# Mutating an antibody Fv against ThiS

The target was the bacterial sulfur carrier protein ThiS.

Target sequence: MIQVNGKDFEWEEDLTVQKLLEKKRYTYPKIIVKVNDHLIPKEEYELTPIHDGDDVKVIHLLAGG

Starting Fv, numbered sequentially along each chain: VH: QVQLQQSGSEMARPGASVKLPCKASGDTSSVLYIHWVKQRHGHGPEWIGNIYSESNYINYAEKFKNKVTLTVDRSSRTVYMHLSRLTSEDSAVYYCTRFLALYGIYYWGQGTSLTVSS VL: DILMTQTPLSLPVSLGDQASISCRSSQNLQTSSGINYLEWYLQRPGQSPKLLIYKASNRYSGVPDRFSGSGSGTDFTLKISRVEAEDLGIYYCFQSRYEPLTFGGGTKLEIK

Folding the sequences together gives this model.
């Protein structure tokens, strides 16, 4: 189990930042992703593993909502 | 494969300002995520802060907040570190670096040696 | 700020010796997922630092297997099983968990 913006999300083997964003259907053009308080650059989303117990934050930079 | 190009030496007078470039080359990414580190001669390194170009997300260590400003020029793929109100304490080697959560700092530029003297 | 304390400050060795360097953090560097955000760097004379070990125990690409990292939480160790001339220089530990990111004071590995 991982945290995504403070909510439980089921971890799976080979989960990456890119897979998480796809499963959550994040479509906003400007976001910041942090894993355990570390910023993940967008070109690294596919290569960045998410481990069981990780804390993930996805921050939308556009007003609204 | 990717490289960070820094100027080799910079000289400045006390009270002046200086702008240290860090040019990224050797990749096709439009995004820059650069951490800066200061190392005075005979001392260990000190983390200054970072800049992420995609969102203009910038962080500074508290001791550098009133000394350092980070900016980016995306068209030239260059990050700049601006140092203000220079004193002899600012004489050091300044490294720009690449950082990933997986590795920490995994690539260091060659450093810019800044000398502040009258 | 997290204080990173290295011991010893100077470590004189003969080539072929084992070497052991300790790093202690003033705060826990281990996350709830079990990851220790602790790195080791070597700075050879006149060079930029280079990454040796990431996440406490993982060797970076191209780092010889005579280097090993261990420890968790607040206590970490770097070991060199057989020191070679190219290993001489200053070793720094580095915590990457909390801003401001901080380095240890360094351990100089030098010939006795």
């Amino acid at each position: 189990m991982i945290q995504v913006n403070g909510k439980d999300f089921e971890w799976e083997e080979d989960l990456t930042v890119q897979k998480l964003l796809e499963k959550k259907r994040y479509t906003y053009p400007k976001i910041i992703v942090k894993v355990n308080d570390h910023l993940i650059p967008k070109e690294e989303y596919e290569l960045t593993p998410i481990h069981d117990g990780d804390d993930v934050k996805v921050i939308h930079l556009l007003a609204g909502g | 494969q990717v490289q960070l190009q820094q100027s080799g030496s910079e000289m400045a007078r006390p009270g002046a300002s200086v702008k240290l470039p860090c040019k990224a080359s050797g990749d096709t990414s439009s995004v820059l995520y650069i951490h800066w580190v200061k190392q005075r001669h005979g001392h260990g390194p000190e983390w200054i802060g970072n800049i992420y170009s995609e969102s203009n997300y910038i962080n500074y260590a508290e001791k550098f907040k009133n000394k350092v400003t980070l900016t980016v020029d995306r068209s030239s793929r260059t990050v700049y570190m601006h140092l203000s109100r220079l004193t002899s304490e600012d004489s050091a080697v300044y490294y720009c670096t690449r950082f990933l959560a997986l590795y920490g700092i995994y690539y260091w530029g060659q450093g810019t040696s800044l000398t502040v003297s009258s | 700020d997290i204080l990173m304390t290295q011991t010893p400050l100077s470590l004189p060795v003969s080539l072929g010796d084992q070497a052991s360097i300790s790093c202690r953090s003033s705060q826990n560097l281990q996350t709830s997922s079990g990851i220790n955000y602790l790195e080791w760097y070597l700075q050879r004379p006149g060079q930029s630092p280079k990454l040796l070990i990431y996440k406490a125990s993982n060797r970076y690409s191209g780092v010889p297997d005579r280097f090993s990292g261990s420890g968790s939480g607040t206590d970490f160790t770097l070991k060199i099983s057989r020191v070679e001339a190219e290993d001489l220089g200053i070793y720094y530990c580095f915590q990457s968990r909390y801003e401001p990111l901080t380095f240890g004071g360094g351990t100089k590995l030098e010939i006795k």

All structures and binding effects described here were predicted, and none were measured.

## Tryptophan in place of H:Tyr52, glycine in place of H:Leu100

This mutant was predicted to bind far more weakly than the starting design, the initial reference (H: and L: mark the antibody's heavy and light chains; target residues have no prefix). In CDR-H2, H:Tyr52 had rested against Leu39 and Pro41 and hydrogen-bonded to the Lys42 backbone. In CDR-H3, H:Leu100 had covered Pro41 and Glu44. No reliable pose emerged, so crowding by tryptophan and loosening by glycine remained only possibilities.

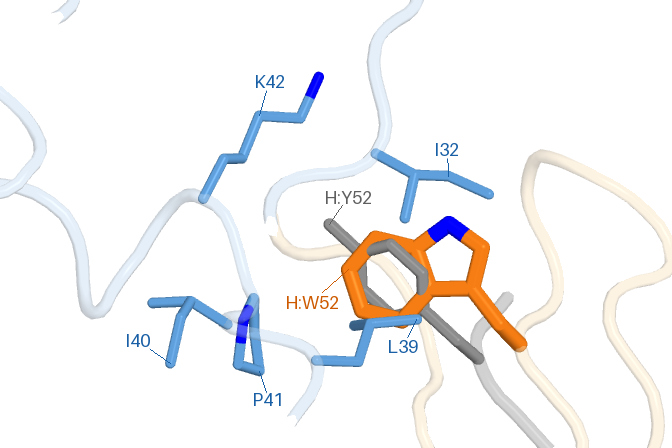
Tryptophan (orange) in place of H:Tyr52 (gray), with target residues including Leu39, Pro41 and Lys42 in blue. Dashes in these pictures mark polar contacts in a single prediction; the text counts only contacts that most of the models share.

## Arginine in place of L:Thr31, proline in place of L:Tyr37

Predicted affinity was far lower. Both original CDR-L1 residues had touched Asn36, and the tyrosine had also hydrogen-bonded to it and leaned on His38. Proline could hardly replace that ring and hydroxyl, although the mutant's pose was too uncertain to establish a cause.

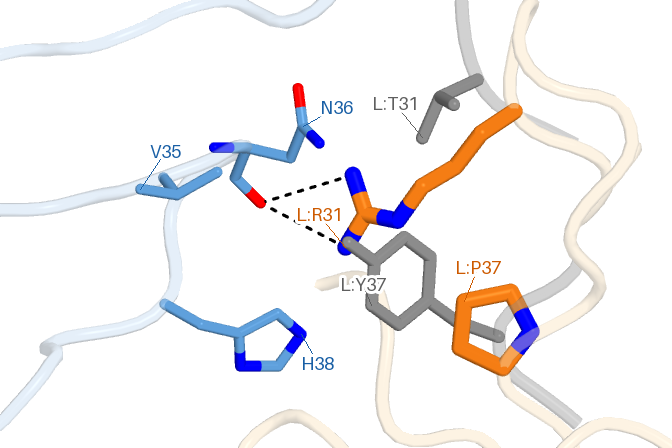
Arginine in place of L:Thr31 and proline in place of L:Tyr37, with Val35, Asn36 and His38.

## Leucine in place of H:Ser29, asparagine in place of H:Leu100

The pair outperformed the reference in silico and was carried forward. In CDR-H1, leucine gave up serine's hydrogen bond to Glu43, while the asparagine only grazed Glu44, losing the earlier packing there and on Pro41. However, H:Ser30 gained backbone and side-chain hydrogen bonds to Glu43, so the benefit may have been indirect.

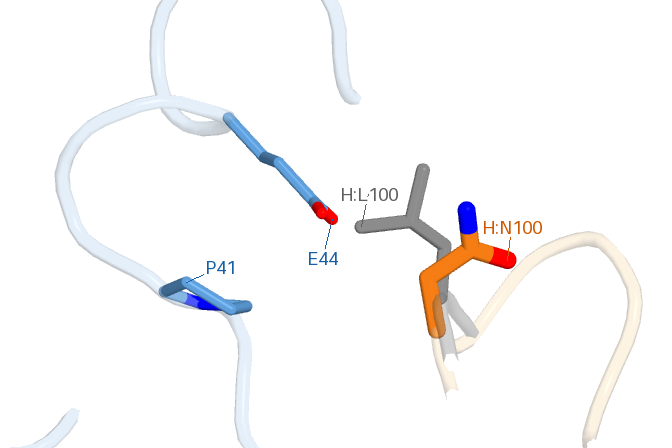
Asparagine in place of H:Leu100, with Pro41 and Glu44.

## Serine in place of L:Thr31, leucine in place of L:Tyr37

This mutant was predicted to bind more weakly. Serine still touched Asn36 and leucine still met His38, but the tyrosine's packing and hydrogen bond with Asn36 disappeared. A new hydrogen bond from L:Ser32 to Asn36 and a salt bridge from L:Arg97 to Asp37 apparently did not compensate.

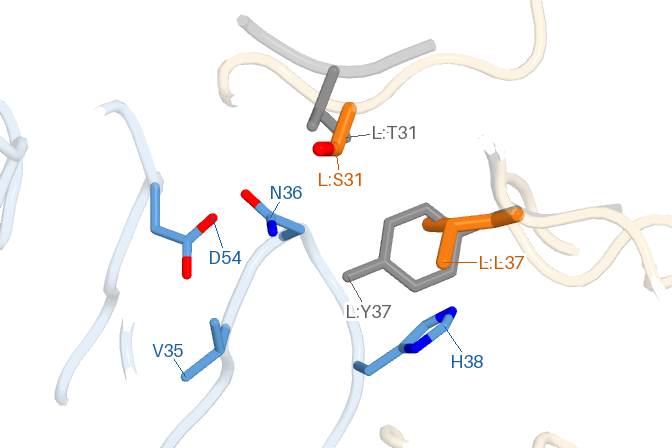
Leucine in place of L:Tyr37 and serine in place of L:Thr31, with Asn36 and His38.

## Isoleucine in place of H:Ala101, arginine in place of L:Ser33

The combination underperformed in silico. In CDR-H3, isoleucine extended alanine's His38 contact to Val35 and Ile40. In CDR-L1, however, serine's hold on Gly53 and Asp54 gave way to arginine lying against His51 and Asp52. Neighboring L:Thr31 and L:Ser32 also lost contacts, suggesting that the loop had been displaced.

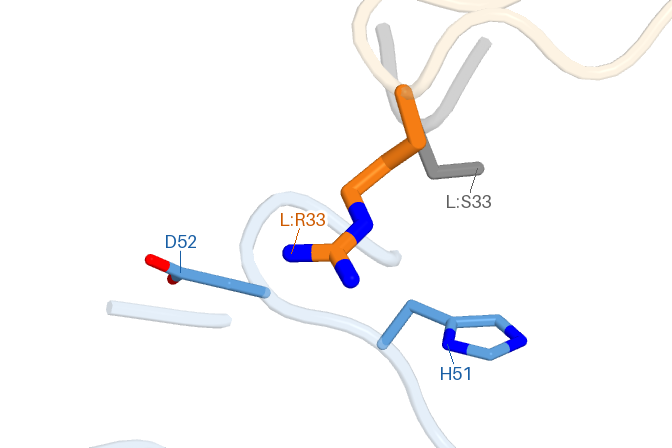
Arginine in place of L:Ser33, with His51 and Asp52 and the old binder overlaid on the new pose.

## Phenylalanine in place of H:Tyr33, isoleucine in place of L:Ser33, lysine in place of L:Tyr98

Predicted affinity fell sharply. Phenylalanine preserved the CDR-H1 contacts with Leu39 and Pro41, and lysine lost only a faint CDR-L3 contact with Asp37. The larger disturbance, and perhaps the cause, lay in CDR-L1: isoleucine met His51 instead of Gly53 and Asp54, and its neighbors lost contacts with Asn36 and Gly53.

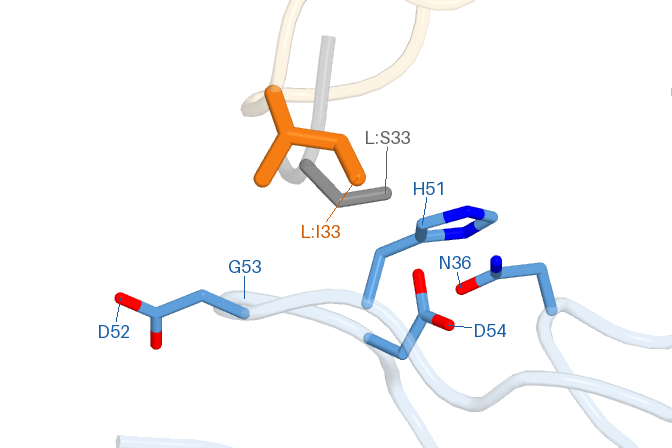
Isoleucine in place of L:Ser33, with Asn36, His51, Gly53 and Asp54.

## Histidine in place of H:Val31, glutamine in place of L:Ser33

This mutant was predicted to bind much more weakly. The CDR-H1 valine had sat against Lys42 and Glu43, and the serine had hydrogen-bonded to Asp54. Both replacements were bulkier, but without a dependable pose the contacts could not explain the result.

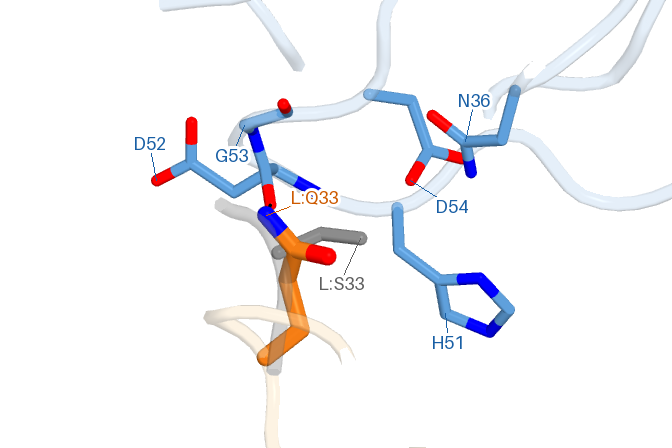
Glutamine in place of L:Ser33, with His51, Gly53 and Asp54.

## Phenylalanine in place of H:Ser55, tyrosine in place of L:Leu101

Predicted affinity was higher, and this mutant became the reference. Where the CDR-H2 serine had brushed Ile32 and Leu61, phenylalanine settled against Lys30 and Leu61. Nearby H:Tyr57 traded Lys34 for Leu61. In CDR-L3, the new tyrosine just reached Asp37 and His38, whereas leucine had made no lasting contact. Burying nonpolar Leu61 may have helped, but neither mutation was tested alone.

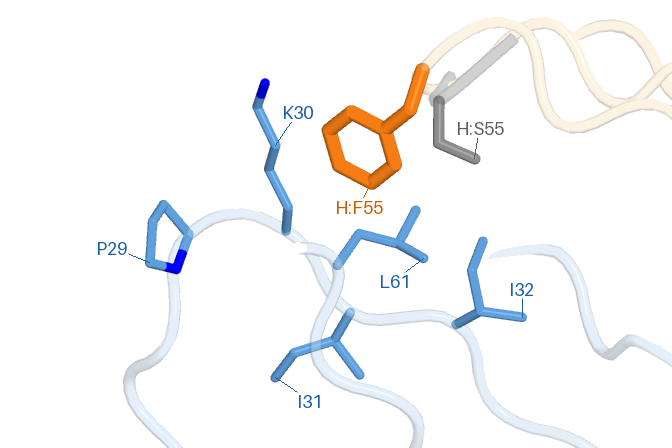
Phenylalanine in place of H:Ser55, with Lys30, Ile32 and Leu61.

## Tyrosine in place of H:Leu102, leucine in place of H:Tyr103, lysine in place of H:Ile105

This mutant was predicted to bind far more tightly, and all three mutations were kept. None of the original CDR-H3 residues had engaged the target consistently. Now H:Tyr102 nestled among Val35, His38, Ile40, Thr48 and Asp54, hydrogen-bonding to His51, Asp54 and the Pro49 backbone. Tyrosine seemed well suited to this mixed surface, with a ring for the nonpolar parts and a hydroxyl for the polar ones.

H:Leu103 covered Ile40, Glu44 and Thr48, and H:Lys105 formed a salt bridge with Glu44. H:Asn100 also gained a hydrogen bond to the Leu39 backbone, while L:Ser33 lost its bond to Asp54.

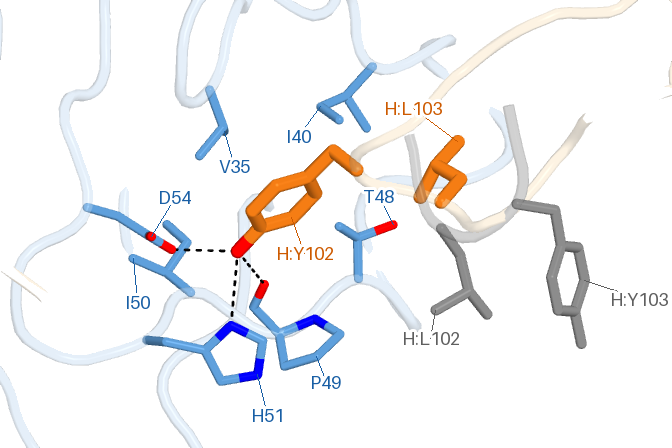
Tyrosine in place of H:Leu102 and leucine in place of H:Tyr103, with Val35, Ile40, Thr48, Pro49, His51 and Asp54.

## Aspartate in place of H:Tyr102, tryptophan in place of L:Tyr98

The pair underperformed the new reference in silico. Aspartate only skimmed the tyrosine's site and made none of its hydrogen bonds, while neighboring CDR-H3 residues let go of His38 and Leu39. It was probably too short, and its charge may have sat poorly near Asp54. Tryptophan, like its predecessor, scarcely met Asp37.

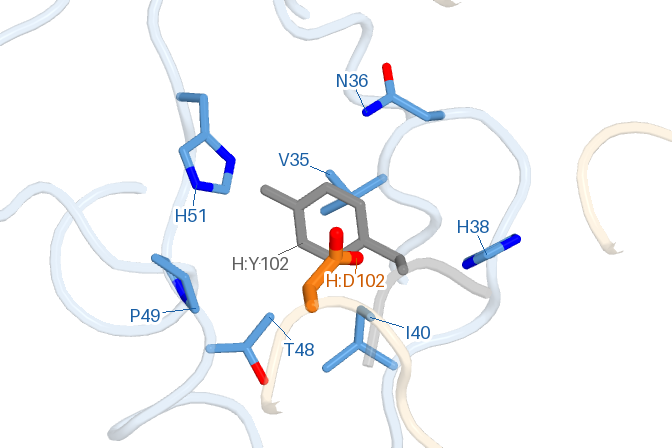
Aspartate in place of H:Tyr102, with Val35, His38, Ile40, Thr48 and Pro49.

## Isoleucine in place of each of L:Thr31, L:Tyr98 and L:Glu99

Predicted affinity was lower. Contacts at the first two positions changed little. In CDR-L3, L:Ile99 kept the backbone hydrogen bond to Asp37 but could not reproduce glutamate's salt bridge with Lys34. L:Arg97 also lost its bridge to Asp55, making lost charge pairing a plausible explanation.

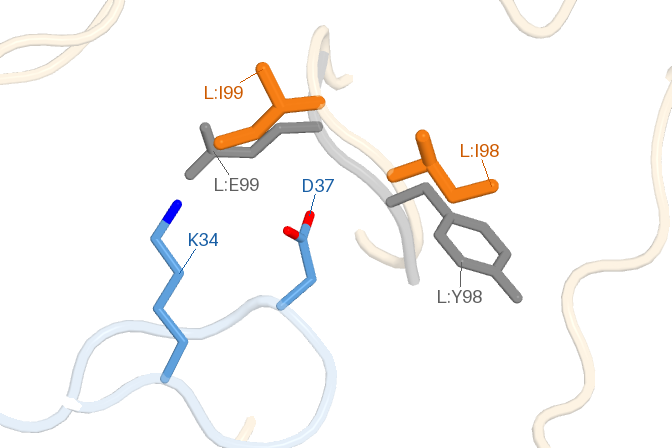
Isoleucine in place of both L:Glu99 and L:Tyr98, with Lys34 and Asp37.

## Phenylalanine in place of H:Leu29, asparagine in place of L:Tyr37, glycine in place of L:Tyr98

This mutant was predicted to bind more weakly. H:Leu29 had by now settled against Glu43, which phenylalanine only grazed, and glycine lost the faint Asp37 contact. Asparagine lost Asn36 and hardly reached His38, suggesting that polarity could not substitute for tyrosine's length and ring.

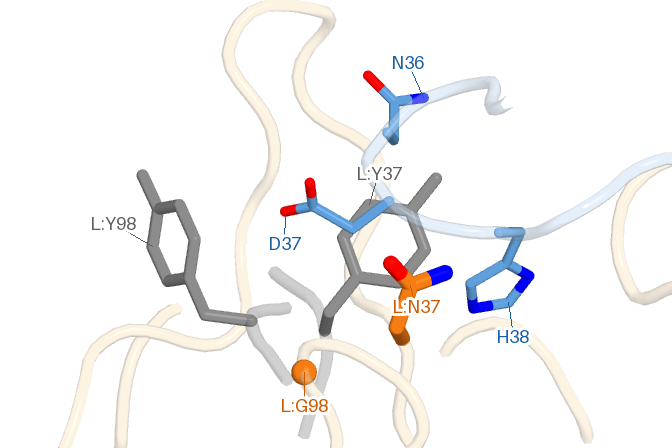
Asparagine in place of L:Tyr37 and glycine in place of L:Tyr98, with Asn36, Asp37 and His38.

## Phenylalanine in place of H:Leu103, asparagine in place of L:Thr31

In silico, this mutant underperformed. Phenylalanine added Pro41 to leucine's contacts, and asparagine hydrogen-bonded to Asn36, where threonine had simply packed. The cost may have lain elsewhere, since the salt bridges from H:Lys105 to Glu44 and from L:Arg97 to Asp55 both broke.

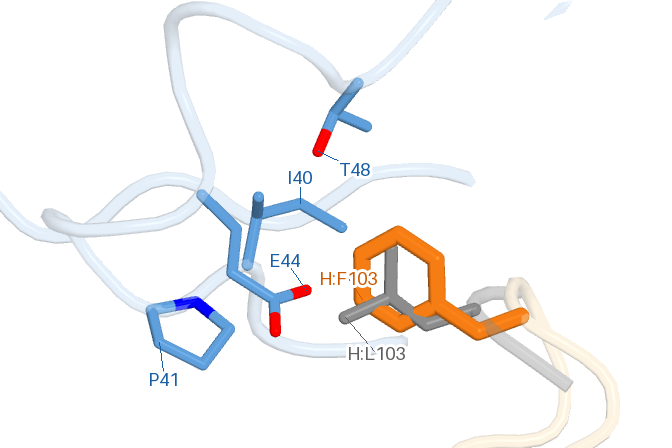
Phenylalanine in place of H:Leu103, with Ile40, Pro41, Glu44 and Thr48.

## Alanine in place of H:Phe55, glycine in place of H:Asn59, phenylalanine in place of L:Tyr101

Predicted affinity was essentially unchanged, and the reference stayed. In CDR-H2, alanine kept Leu61 but lost Lys30, and glycine shed a marginal Lys34 contact. Phenylalanine remained against His38 without the hydrogen bonds that L:Tyr101 had by then formed to it and to the Asp37 backbone. These interactions were perhaps dispensable, or offset by H:Tyr57 regaining its hydrogen bond to Lys34.

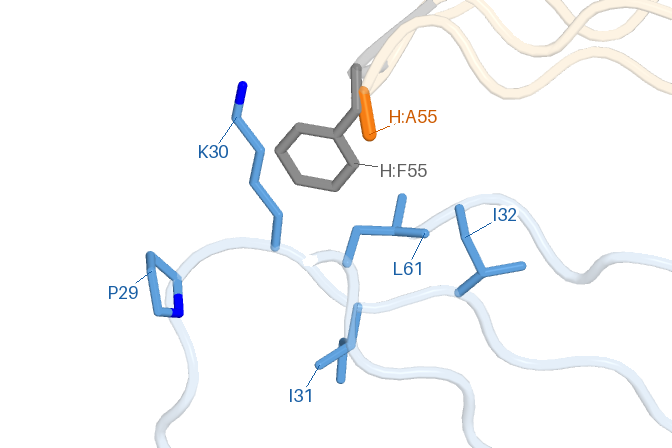
Alanine in place of H:Phe55, with Lys30, Ile32 and Leu61.

## Leucine in place of both H:Phe55 and H:Tyr102, proline in place of L:Tyr101

This mutant was predicted to bind far more weakly. H:Leu55 retained Lys30 and Leu61 and added Ile32, but H:Leu102 reduced the tyrosine's network to a contact with Pro49. Proline left Asp37 and His38 altogether. The pose shifted, possibly because both CDR3 loops had lost footholds.

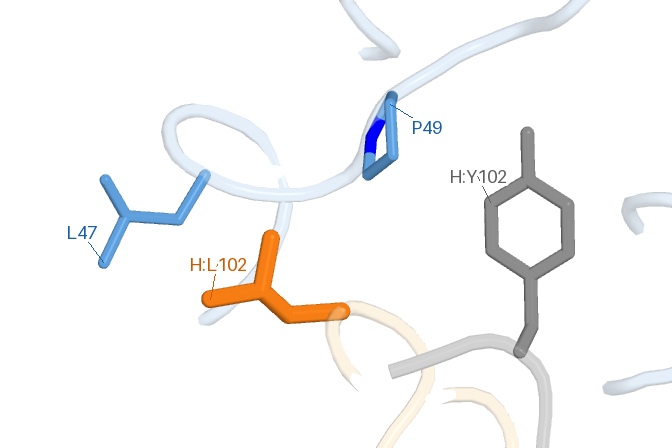
Leucine in place of H:Tyr102, with Leu47 and Pro49 and the old binder overlaid on the new pose.

## The best design and what ThiS wanted

The best design was the reference carrying H:Leu29, H:Phe55, H:Asn100, H:Tyr102, H:Leu103, H:Lys105 and L:Tyr101. It had a confidently modelled interface and was predicted to bind far more tightly than the starting Fv.

Final sequence: VH: QVQLQQSGSEMARPGASVKLPCKASGDTLSVLYIHWVKQRHGHGPEWIGNIYSEFNYINYAEKFKNKVTLTVDRSSRTVYMHLSRLTSEDSAVYYCTRFNAYLGKYYWGQGTSLTVSS VL: DILMTQTPLSLPVSLGDQASISCRSSQNLQTSSGINYLEWYLQRPGQSPKLLIYKASNRYSGVPDRFSGSGSGTDFTLKISRVEAEDLGIYYCFQSRYEPYTFGGGTKLEIK

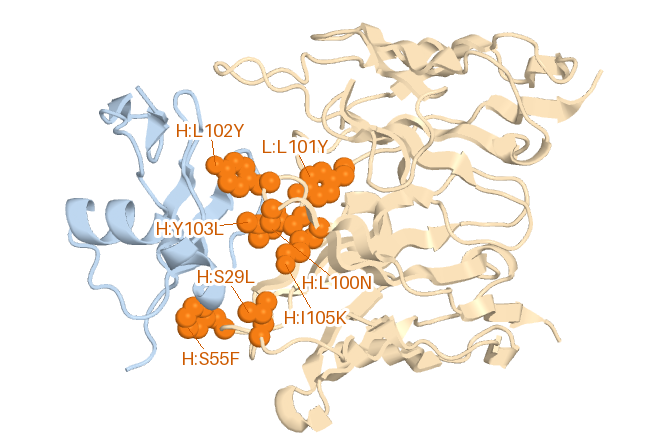
The final complex, with ThiS in pale blue, the Fv in pale orange and mutated side chains as orange spheres.

The predictions favored a CDR-H3 combining three features: a hydrogen-bonding aromatic at H:Tyr102, an aliphatic side chain over Ile40 at H:Leu103, and a positive charge facing Glu44 at H:Lys105. On the light chain, they favored keeping L:Tyr37 against Asn36 and His38, small L:Ser33 beside Gly53, and the charges of L:Glu99 and L:Arg97 opposite Lys34 and Asp55. The ring of H:Tyr52 stayed over Leu39 and Pro41, while the bulk of H:Phe55 and the hydroxyl of L:Tyr101 seemed optional.

Because mutations always came in groups, these preferences were inferences. Within that limit, the predictions argued against enlarging L:Ser33, shortening H:Tyr102 or L:Tyr37, putting proline at contact positions, and adding packing at the expense of salt bridges.